The target is a Hyphomicrobiales protein annotated as a Tat (twin-arginine translocation) pathway signal sequence. The site is mostly loops, bordered by helix and strand, and the binder is a nanobody.

Target sequence: MTTMINRRNFLSLAAAGAAAGMLGVTGFASISGAAEAGAFDRAAFDSALAAGGPVLIDISASWCSTCKAQGAAVAKLVKEPEYAGYTIFVVDYDTQKDIMREFGAQQRSTLIVFKGGAEAGRIVGDTRMDSIETLLAKGV

Starting nanobody: EVQLVESGGGLVQPGRSLTLSCAASGFSISGYEVGWYRQAPGKQRELVAAISGGIPYYADSVKGRFTISRDNAKNSIYLQMNSLRPEDTALYYCAALNDADGDDYWGQGTQVTVSS

Structure prediction before any mutation:
């Protein structure tokens, strides 16, 4: 059952088979507001900063293996209660060069954390869980 | 001097094939991820294909028709383009892509025009 291990996507992504333990996962009422990555949108980003919660910018390309490893680590970490308040925006390396310049980023595999409307830290190319958690901790 | 030089572009009829080549000099591509991008007039540059972590990736518009490959011993990157369509008309760039804090390198491009 390839769907079970193929964890290249969020499994809580709306699948039809509602009955199937739908997932004790979806039983996360408090986690139904858990952070989910969305495409970068300027208005949404400005609103998220104004709301004062932690914000993560994930500069990635769909073909980039380091980016995928980072994304998987972030997805796992934001399921933890202390990071569940993150709003995550994905900036596409291939199509959003203007947005990359705005953040002063030159490379994919760049993660940038904001706290209180200001950049609190960034890492480039690092896929280690502890490094990424250390970064996320700066936003909360 | 670091260079990537594309070749193999040209004018072809729809349904035909072309092979693009990209020769790297001044550095070894073995330490890089590789890709082909294209830019049609008035459009943004878009990814066509890449090899990252040894795994090839393709834009949906070219899946099943294009094949990216690399030959590290010849320091070269290739794009086999089959079943060409008019919408494949673009300037094609090869790239050696650093996945960390290093620089990416880009070629100057080779024109592919698909027209009857």
């Amino acid at each position: 059952m390839t769907t079970m291990i193929n964890r290249r996507n969020f499994l809580s992504l709306a699948a039809a088979g509602a009955a199937a333990g739908m997932l004790g996962v979806t039983g996360f009422a408090s986690i139904s507001g858990a952070a989910e990555a969305g495409a970068f949108d300027r208005a949404a980003f400005d609103s998220a900063l104004a709301a004062g919660g932690p914000v993560l910018i994930d500069i990635s390309a769909s073909w980039c293996s380091t980016c995928k490893a980072q994304g998987a680590a972030v997805a796992k970490l934001v399921k933890e209660p202390e990071y569940a308040g993150y709003t995550i925006f994905v900036v596409d390396y291939d199509t959003q060069k203007d947005i990359m310049r705005e953040f002063g980023a030159q490379q994919r595999s760049t993660l940038i954390v904001f706290k209180g409307g200001a950049e609190a830290g960034r890492i480039v190319g690092d896929t280690r869980m502890d490094s990424i958690e250390t970064l996320l901790a700066k936003g909360v | 001097e670091v260079q990537l030089v594309e070749s193999g572009g040209g004018l072809v009829q729809p349904g035909r094939s072309l092979t693009l080549s990209c020769a790297a000099s001044g550095f070894s591509i073995s330490g890089y991820e590789v890709g082909w991008y294209r830019q049609a007039p008035g459009k943004q540059r878009e990814l066509v294909a890449a090899i990252s972590g040894g795994i090839p990736y393709y834009a949906d518009s070219v899946k099943g028709r294009f094949t990216i490959s690399r030959d590290n011993a010849k320091n070269s990157i290739y794009l086999q383009m089959n079943s060409l369509r008019p919408e494949d008309t673009a300037l094609y760039y090869c790239a050696a892509l650093n996945d960390a804090d290093g620089d990416d390198y880009w070629g100057q491009g080779t024109q592919v025009t698909v027209s009857s």

All structures and outcomes here are model predictions, and none was measured in an experiment. Numbering runs sequentially along each chain, with no antibody scheme.

At the start, nanobody residues E33, L47, A50, S52, Y57 and L97 surround the target's W63, while E33, D99 and D104 form salt bridges with its R108. Each round alters the best nanobody so far, called the parent.

What does N98D/D99L do in CDR3? N98 has a backbone hydrogen bond to target R108, and D99 supplements its salt bridge with hydrogen bonds to target T66 and S109. The pair is predicted to diminish binding and is dropped. No reliable complex emerges, and neither change can be blamed alone.

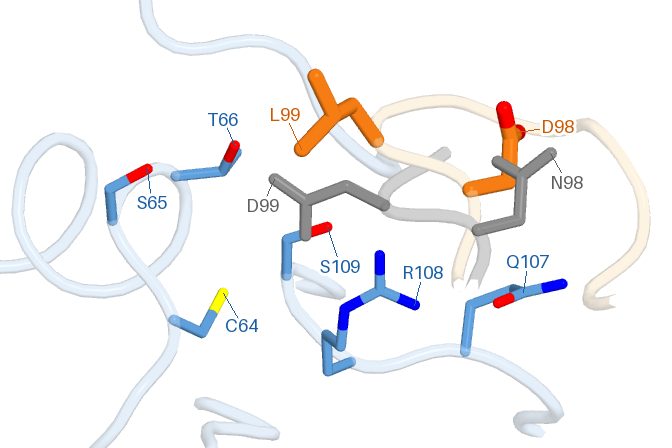
N98D/D99L near target T66, R108 and S109, with old side chains gray, new ones orange and target residues blue. Only one of the repeated predictions is pictured each time, with dashes for its possible hydrogen bonds; the text goes by what most predictions agree on, which may be fewer bonds.

How about G102L, at a glycine with a backbone hydrogen bond to target Q107? It comes out behind in the prediction, with no dependable placement on the target. This version of CDR3 may need glycine's flexibility to make that contact.

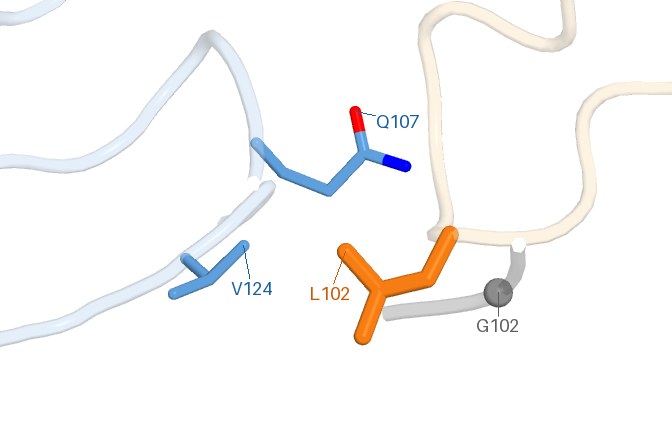
G102L beside target Q107 and V124.

What happens with I29F/S52D? I29, in CDR1, has no lasting contact, whereas S52, in CDR2, lies against target W63 and C64 and hydrogen bonds to W63 and S65. The result is a predicted loss, and the binding geometry is uncertain. A charge may be costly in serine's snug spot, though I29F could also contribute.

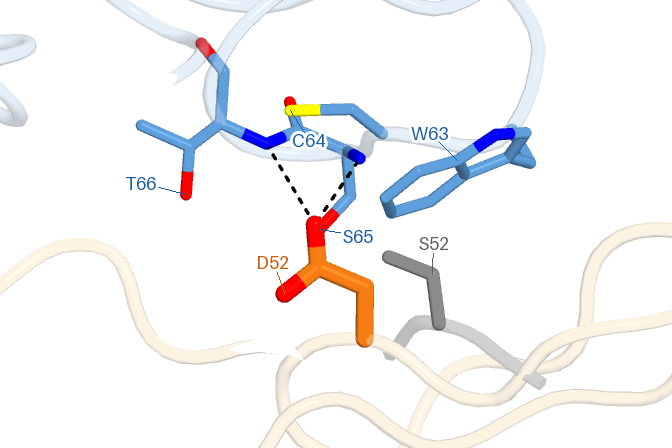
S52D with target W63, C64 and S65.

Where does N98Y/G102A lead, given that the old residues make backbone hydrogen bonds to target R108 and Q107, respectively? The predicted effect is negative, so the starting design remains the parent. There is no trustworthy structure to inspect, but added bulk at either position might shift the loop.

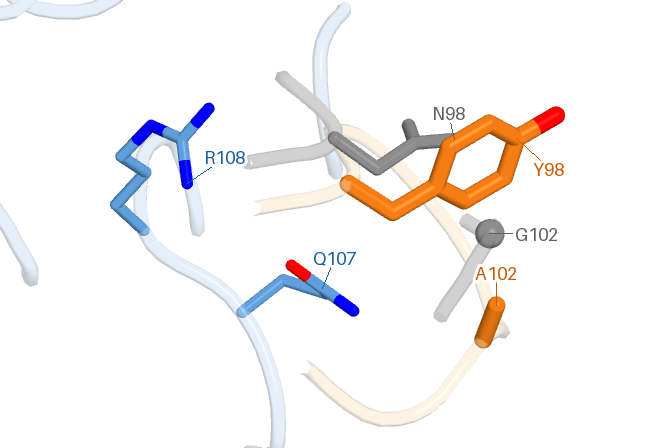
N98Y/G102A near target Q107 and R108.

What about Y57H/A100G? Y57 rests against target W63, and A100 grazes target Q107 and V124. This pair is predicted to boost binding and becomes the parent. H57 still meets W63, G100 also brushes target G125, and the nanobody's D99 loses its backbone bond to target S109. The contacts do not explain the gain, though glycine may let CDR3 settle more comfortably.

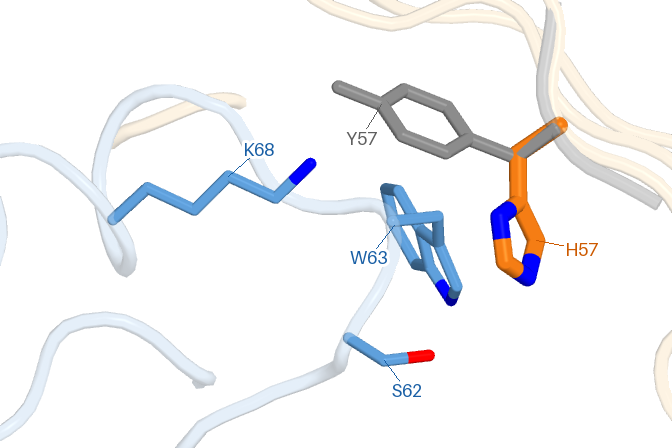
Y57H alongside target S62, W63 and K68.

How does D99S/G102N fare? In this parent, D99 hydrogen bonds to target T66, and G102 keeps its backbone bond to target Q107. The predicted loss is large, with no convincing docked arrangement. Both replacements can form hydrogen bonds, so polarity alone seems insufficient here.

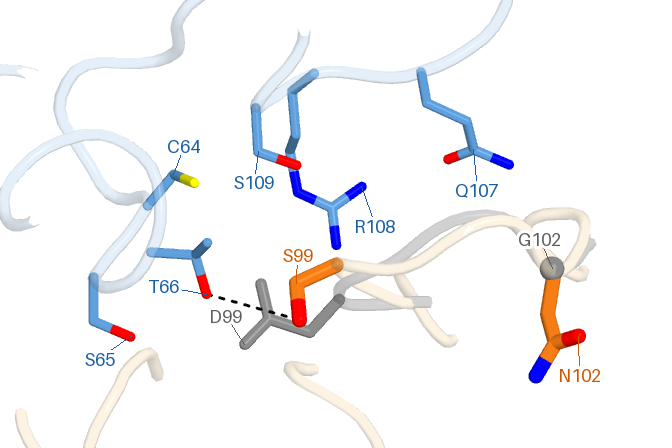
D99S/G102N near target T66, Q107 and R108.

What follows from S52M/D101K? S52 hydrogen bonds to target W63 and S65, while D101 leans on target V124. The variant comes out far behind in the prediction, its position unresolved. Methionine is longer than serine and lacks its hydroxyl, a plausible cause, but the charge reversal at 101 may matter too.

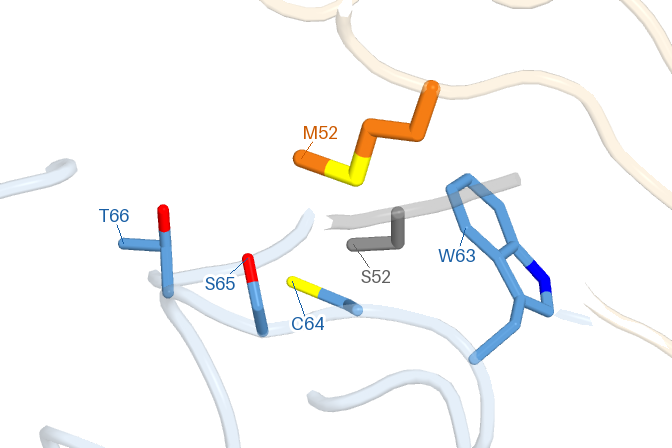
S52M beside target W63, C64 and S65.

And L97D by itself? L97 sits against target W63 and makes a backbone hydrogen bond to target R108. The change is predicted to diminish binding sharply, and no clear complex forms. Aspartate might look like a partner for arginine, but the position probably needs a nonpolar surface against the tryptophan.

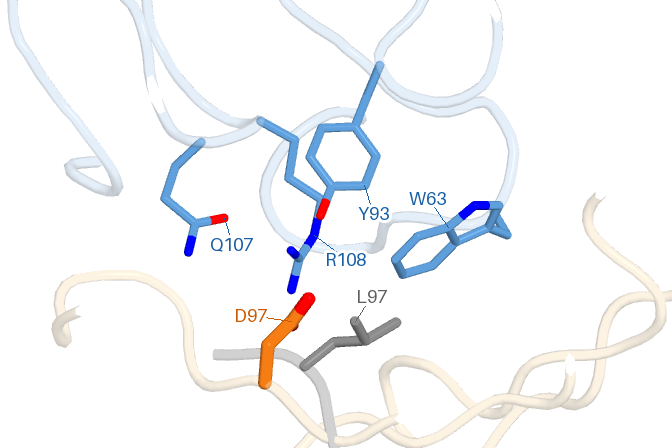
L97D overlaid on the parent's pose, with target W63, Y93 and R108.

What does E33D/D99L bring? E33, in CDR1, touches target W63, hydrogen bonds to S65 and pairs with R108, while D99 bonds to target T66. It brings a predicted gain, and both changes carry forward. D33 keeps the W63 contact and salt bridge but lets go of S65, and L99 lightly touches target R108 and G125.

Elsewhere in the nanobody, G53 gains a backbone bond to target S65, S52 loses its bond to W63, and Y37 stops packing against target D94. The shorter acid may let neighboring loops reseat. D99L was also in the losing pair of round one, so its own contribution is unclear.

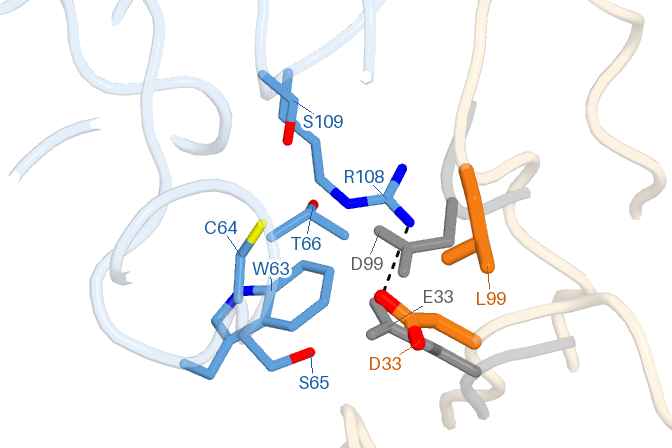
E33D/D99L among target W63, S65, T66 and R108.

What is the effect of L97F/N98G? Both old residues make backbone bonds to target R108, and L97 also contacts target W63. The predicted effect is negative. F97 presses on W63 and R108 but loses its backbone bond, while G98 keeps its own. The nanobody's D104 trades a hydrogen bond to target Q107 for a salt bridge with R108, and D101 eases off target V124. The larger ring may displace the loop.

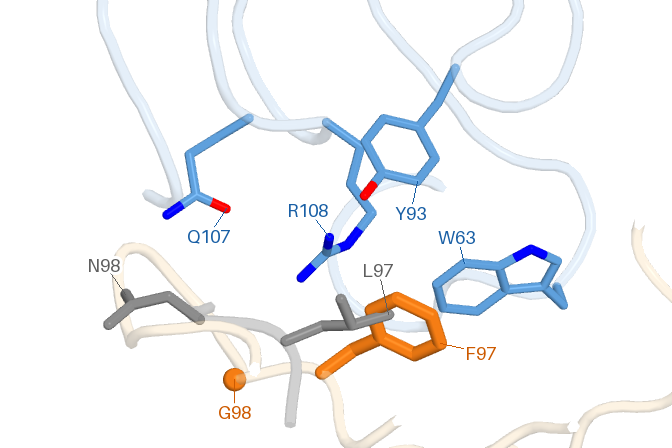
L97F/N98G with target W63, Y93, Q107 and R108.

What if N98G comes alone, again at the backbone link to target R108? It comes out ahead in the prediction and becomes the parent. The link holds, nanobody Y37 packs against target D94 again, and D101 loosens from target V124. Glycine may allow a more favorable backbone shape. The comparison also points to L97F as the liability in the previous round.

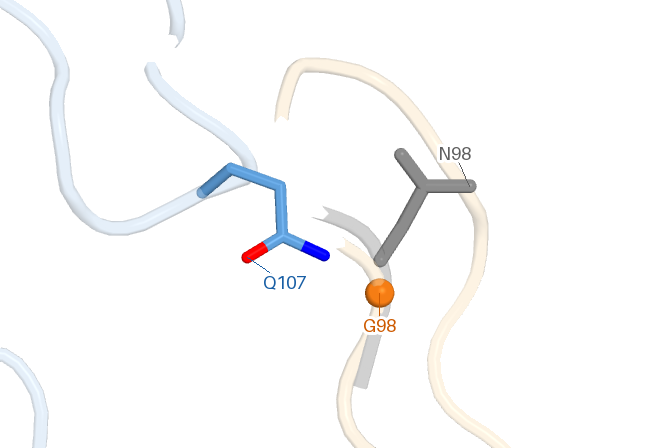
N98G next to target Q107.

How does this parent take S52L/D101L? S52 nestles against target W63 and C64 and bonds to S65, while D101 only skims target Q107 and V124. A large predicted loss follows, without a credible pose. Leucine cannot replace serine's side-chain hydrogen bonding, although the effect of D101L is not separated out.

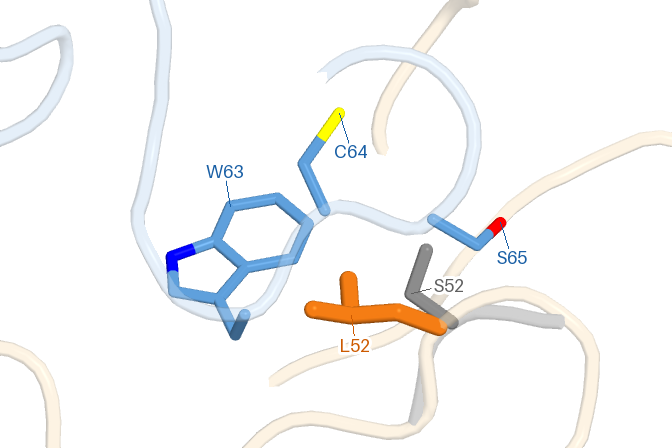
S52L overlaid on the parent's pose, with target W63, C64 and S65.

What does H57L do where histidine lies against target W63? It is predicted to diminish binding greatly. L57 still touches W63, so the contacts alone do not account for the drop. A flat ring with a polar group may suit this spot better than a branched hydrocarbon.

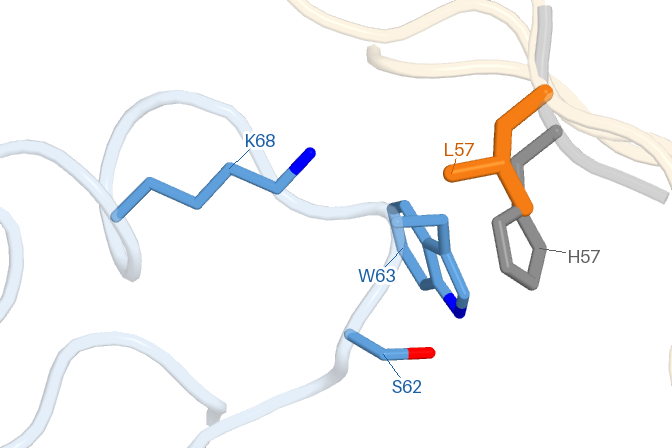
H57L near target S62, W63 and K68.

What comes of L97E/G100I? L97 contacts target W63 and R108, and G100 sits lightly against target Q107, S109, V124 and G125. The pair falls far behind in the prediction and cannot be placed reliably. As with L97D, an acid probably makes a poor neighbor for W63, and isoleucine may also crowd the loop.

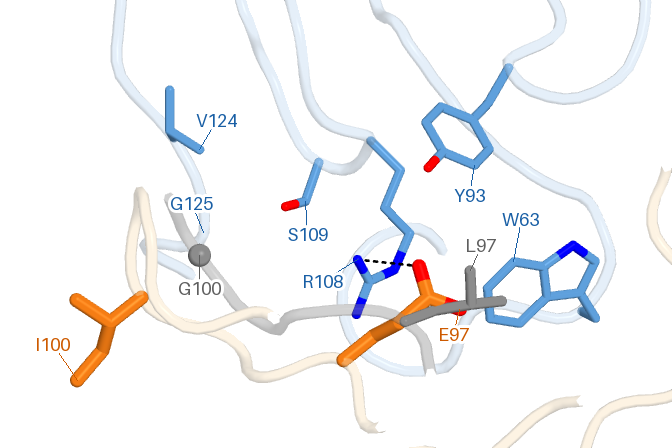
L97E/G100I with target W63, R108, S109 and V124.

How about G98R, at the glycine whose backbone bonds to target R108? This is a predicted loss. The bond survives, but nanobody S52 no longer packs against target C64. Arginine may restrict the loop or bring unwelcome positive charge near R108.

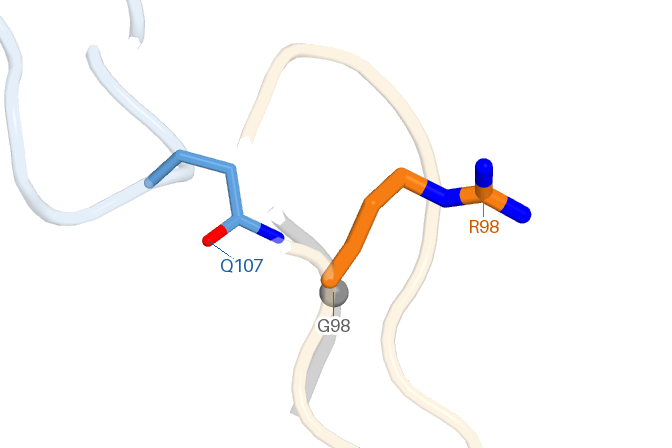
G98R beside target Q107.

Where does S52V/L99H land? S52 engages target W63, C64 and S65, while L99 has only glancing contact with target T66 and R108. The predicted effect is strongly negative, and the complex is poorly defined. Valine is fairly small, but its branching and lack of a hydroxyl may spoil the fit. L99H could share the blame.

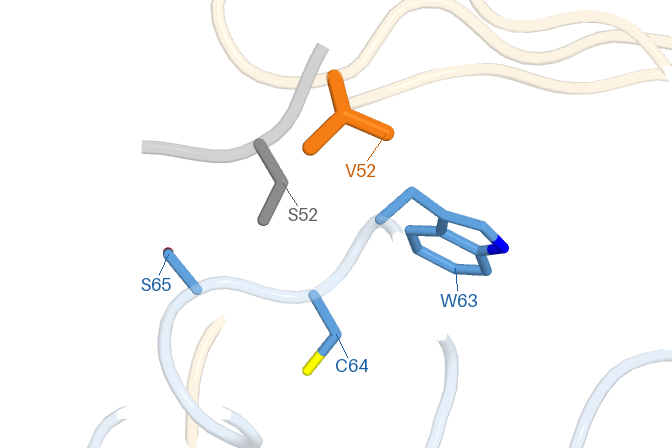
S52V near target W63, C64 and S65.

What about S52Q, which puts another polar residue at those same contacts with target W63, C64 and S65? It too gives a large predicted loss with no settled pose, leaving the parent unchanged. Because this change stands alone, it ties the sensitivity to position 52. Glutamine can hydrogen bond but is probably too long.

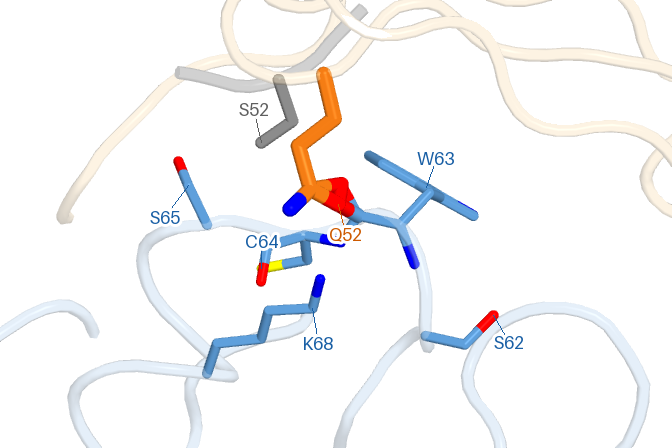
S52Q with target S62, W63, C64 and S65.

What does H57Y/G102L do? H57 contacts target W63, and G102 has its backbone bond to target Q107. The pair is predicted to boost binding and is kept. Y57 retains W63 and adds packing and a hydrogen bond with target S62, while L102 preserves the Q107 bond. Nanobody L99 now packs against target T66 and R108, and G100 gains a backbone bond to Q107 as D104 loses its link to that residue.

G102L alone came out behind in round two. The glycines since added at 98 and 100 may help the loop accommodate leucine, or the returning tyrosine may supply the gain.

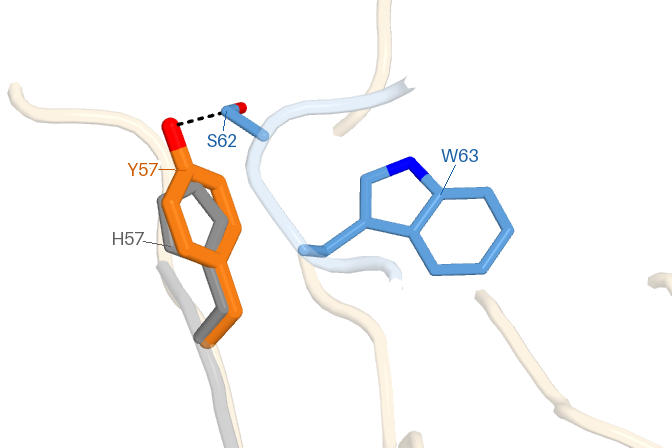
H57Y beside target S62 and W63.

That variant is the best of the series, far ahead of the start in the prediction and with a confidently modelled interface. Its net changes are E33D/N98G/D99L/A100G/G102L.

Final nanobody: EVQLVESGGGLVQPGRSLTLSCAASGFSISGYDVGWYRQAPGKQRELVAAISGGIPYYADSVKGRFTISRDNAKNSIYLQMNSLRPEDTALYYCAALGLGDLDDYWGQGTQVTVSS

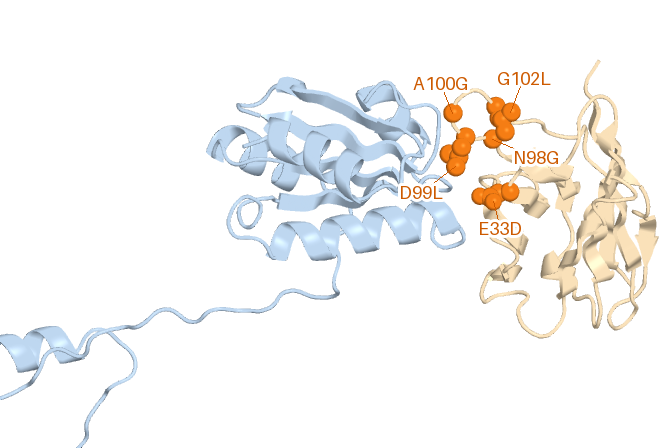
The whole final complex, with the target pale blue, the nanobody pale orange and side chains that differ from the start as orange spheres.

The predictions favor a binder that encloses target W63 and runs its CDR3 backbone along target Q107 and R108. Around the tryptophan, that means nonpolar L47, A50 and L97, a ring at 57 (tyrosine in the best design), and a small serine at 52 to hydrogen bond with target S65. An acid at 33 pairs with target R108, while the binder's Y37 and D104 bond to target D94 and Y93, respectively.

In CDR3, the favored combination is glycine at 98 and 100 with leucine at 99 and 102, though neither leucine is shown to help alone. The predictions argue against larger or charged residues at 52, acids or phenylalanine at 97, leucine at 57 and arginine at 98.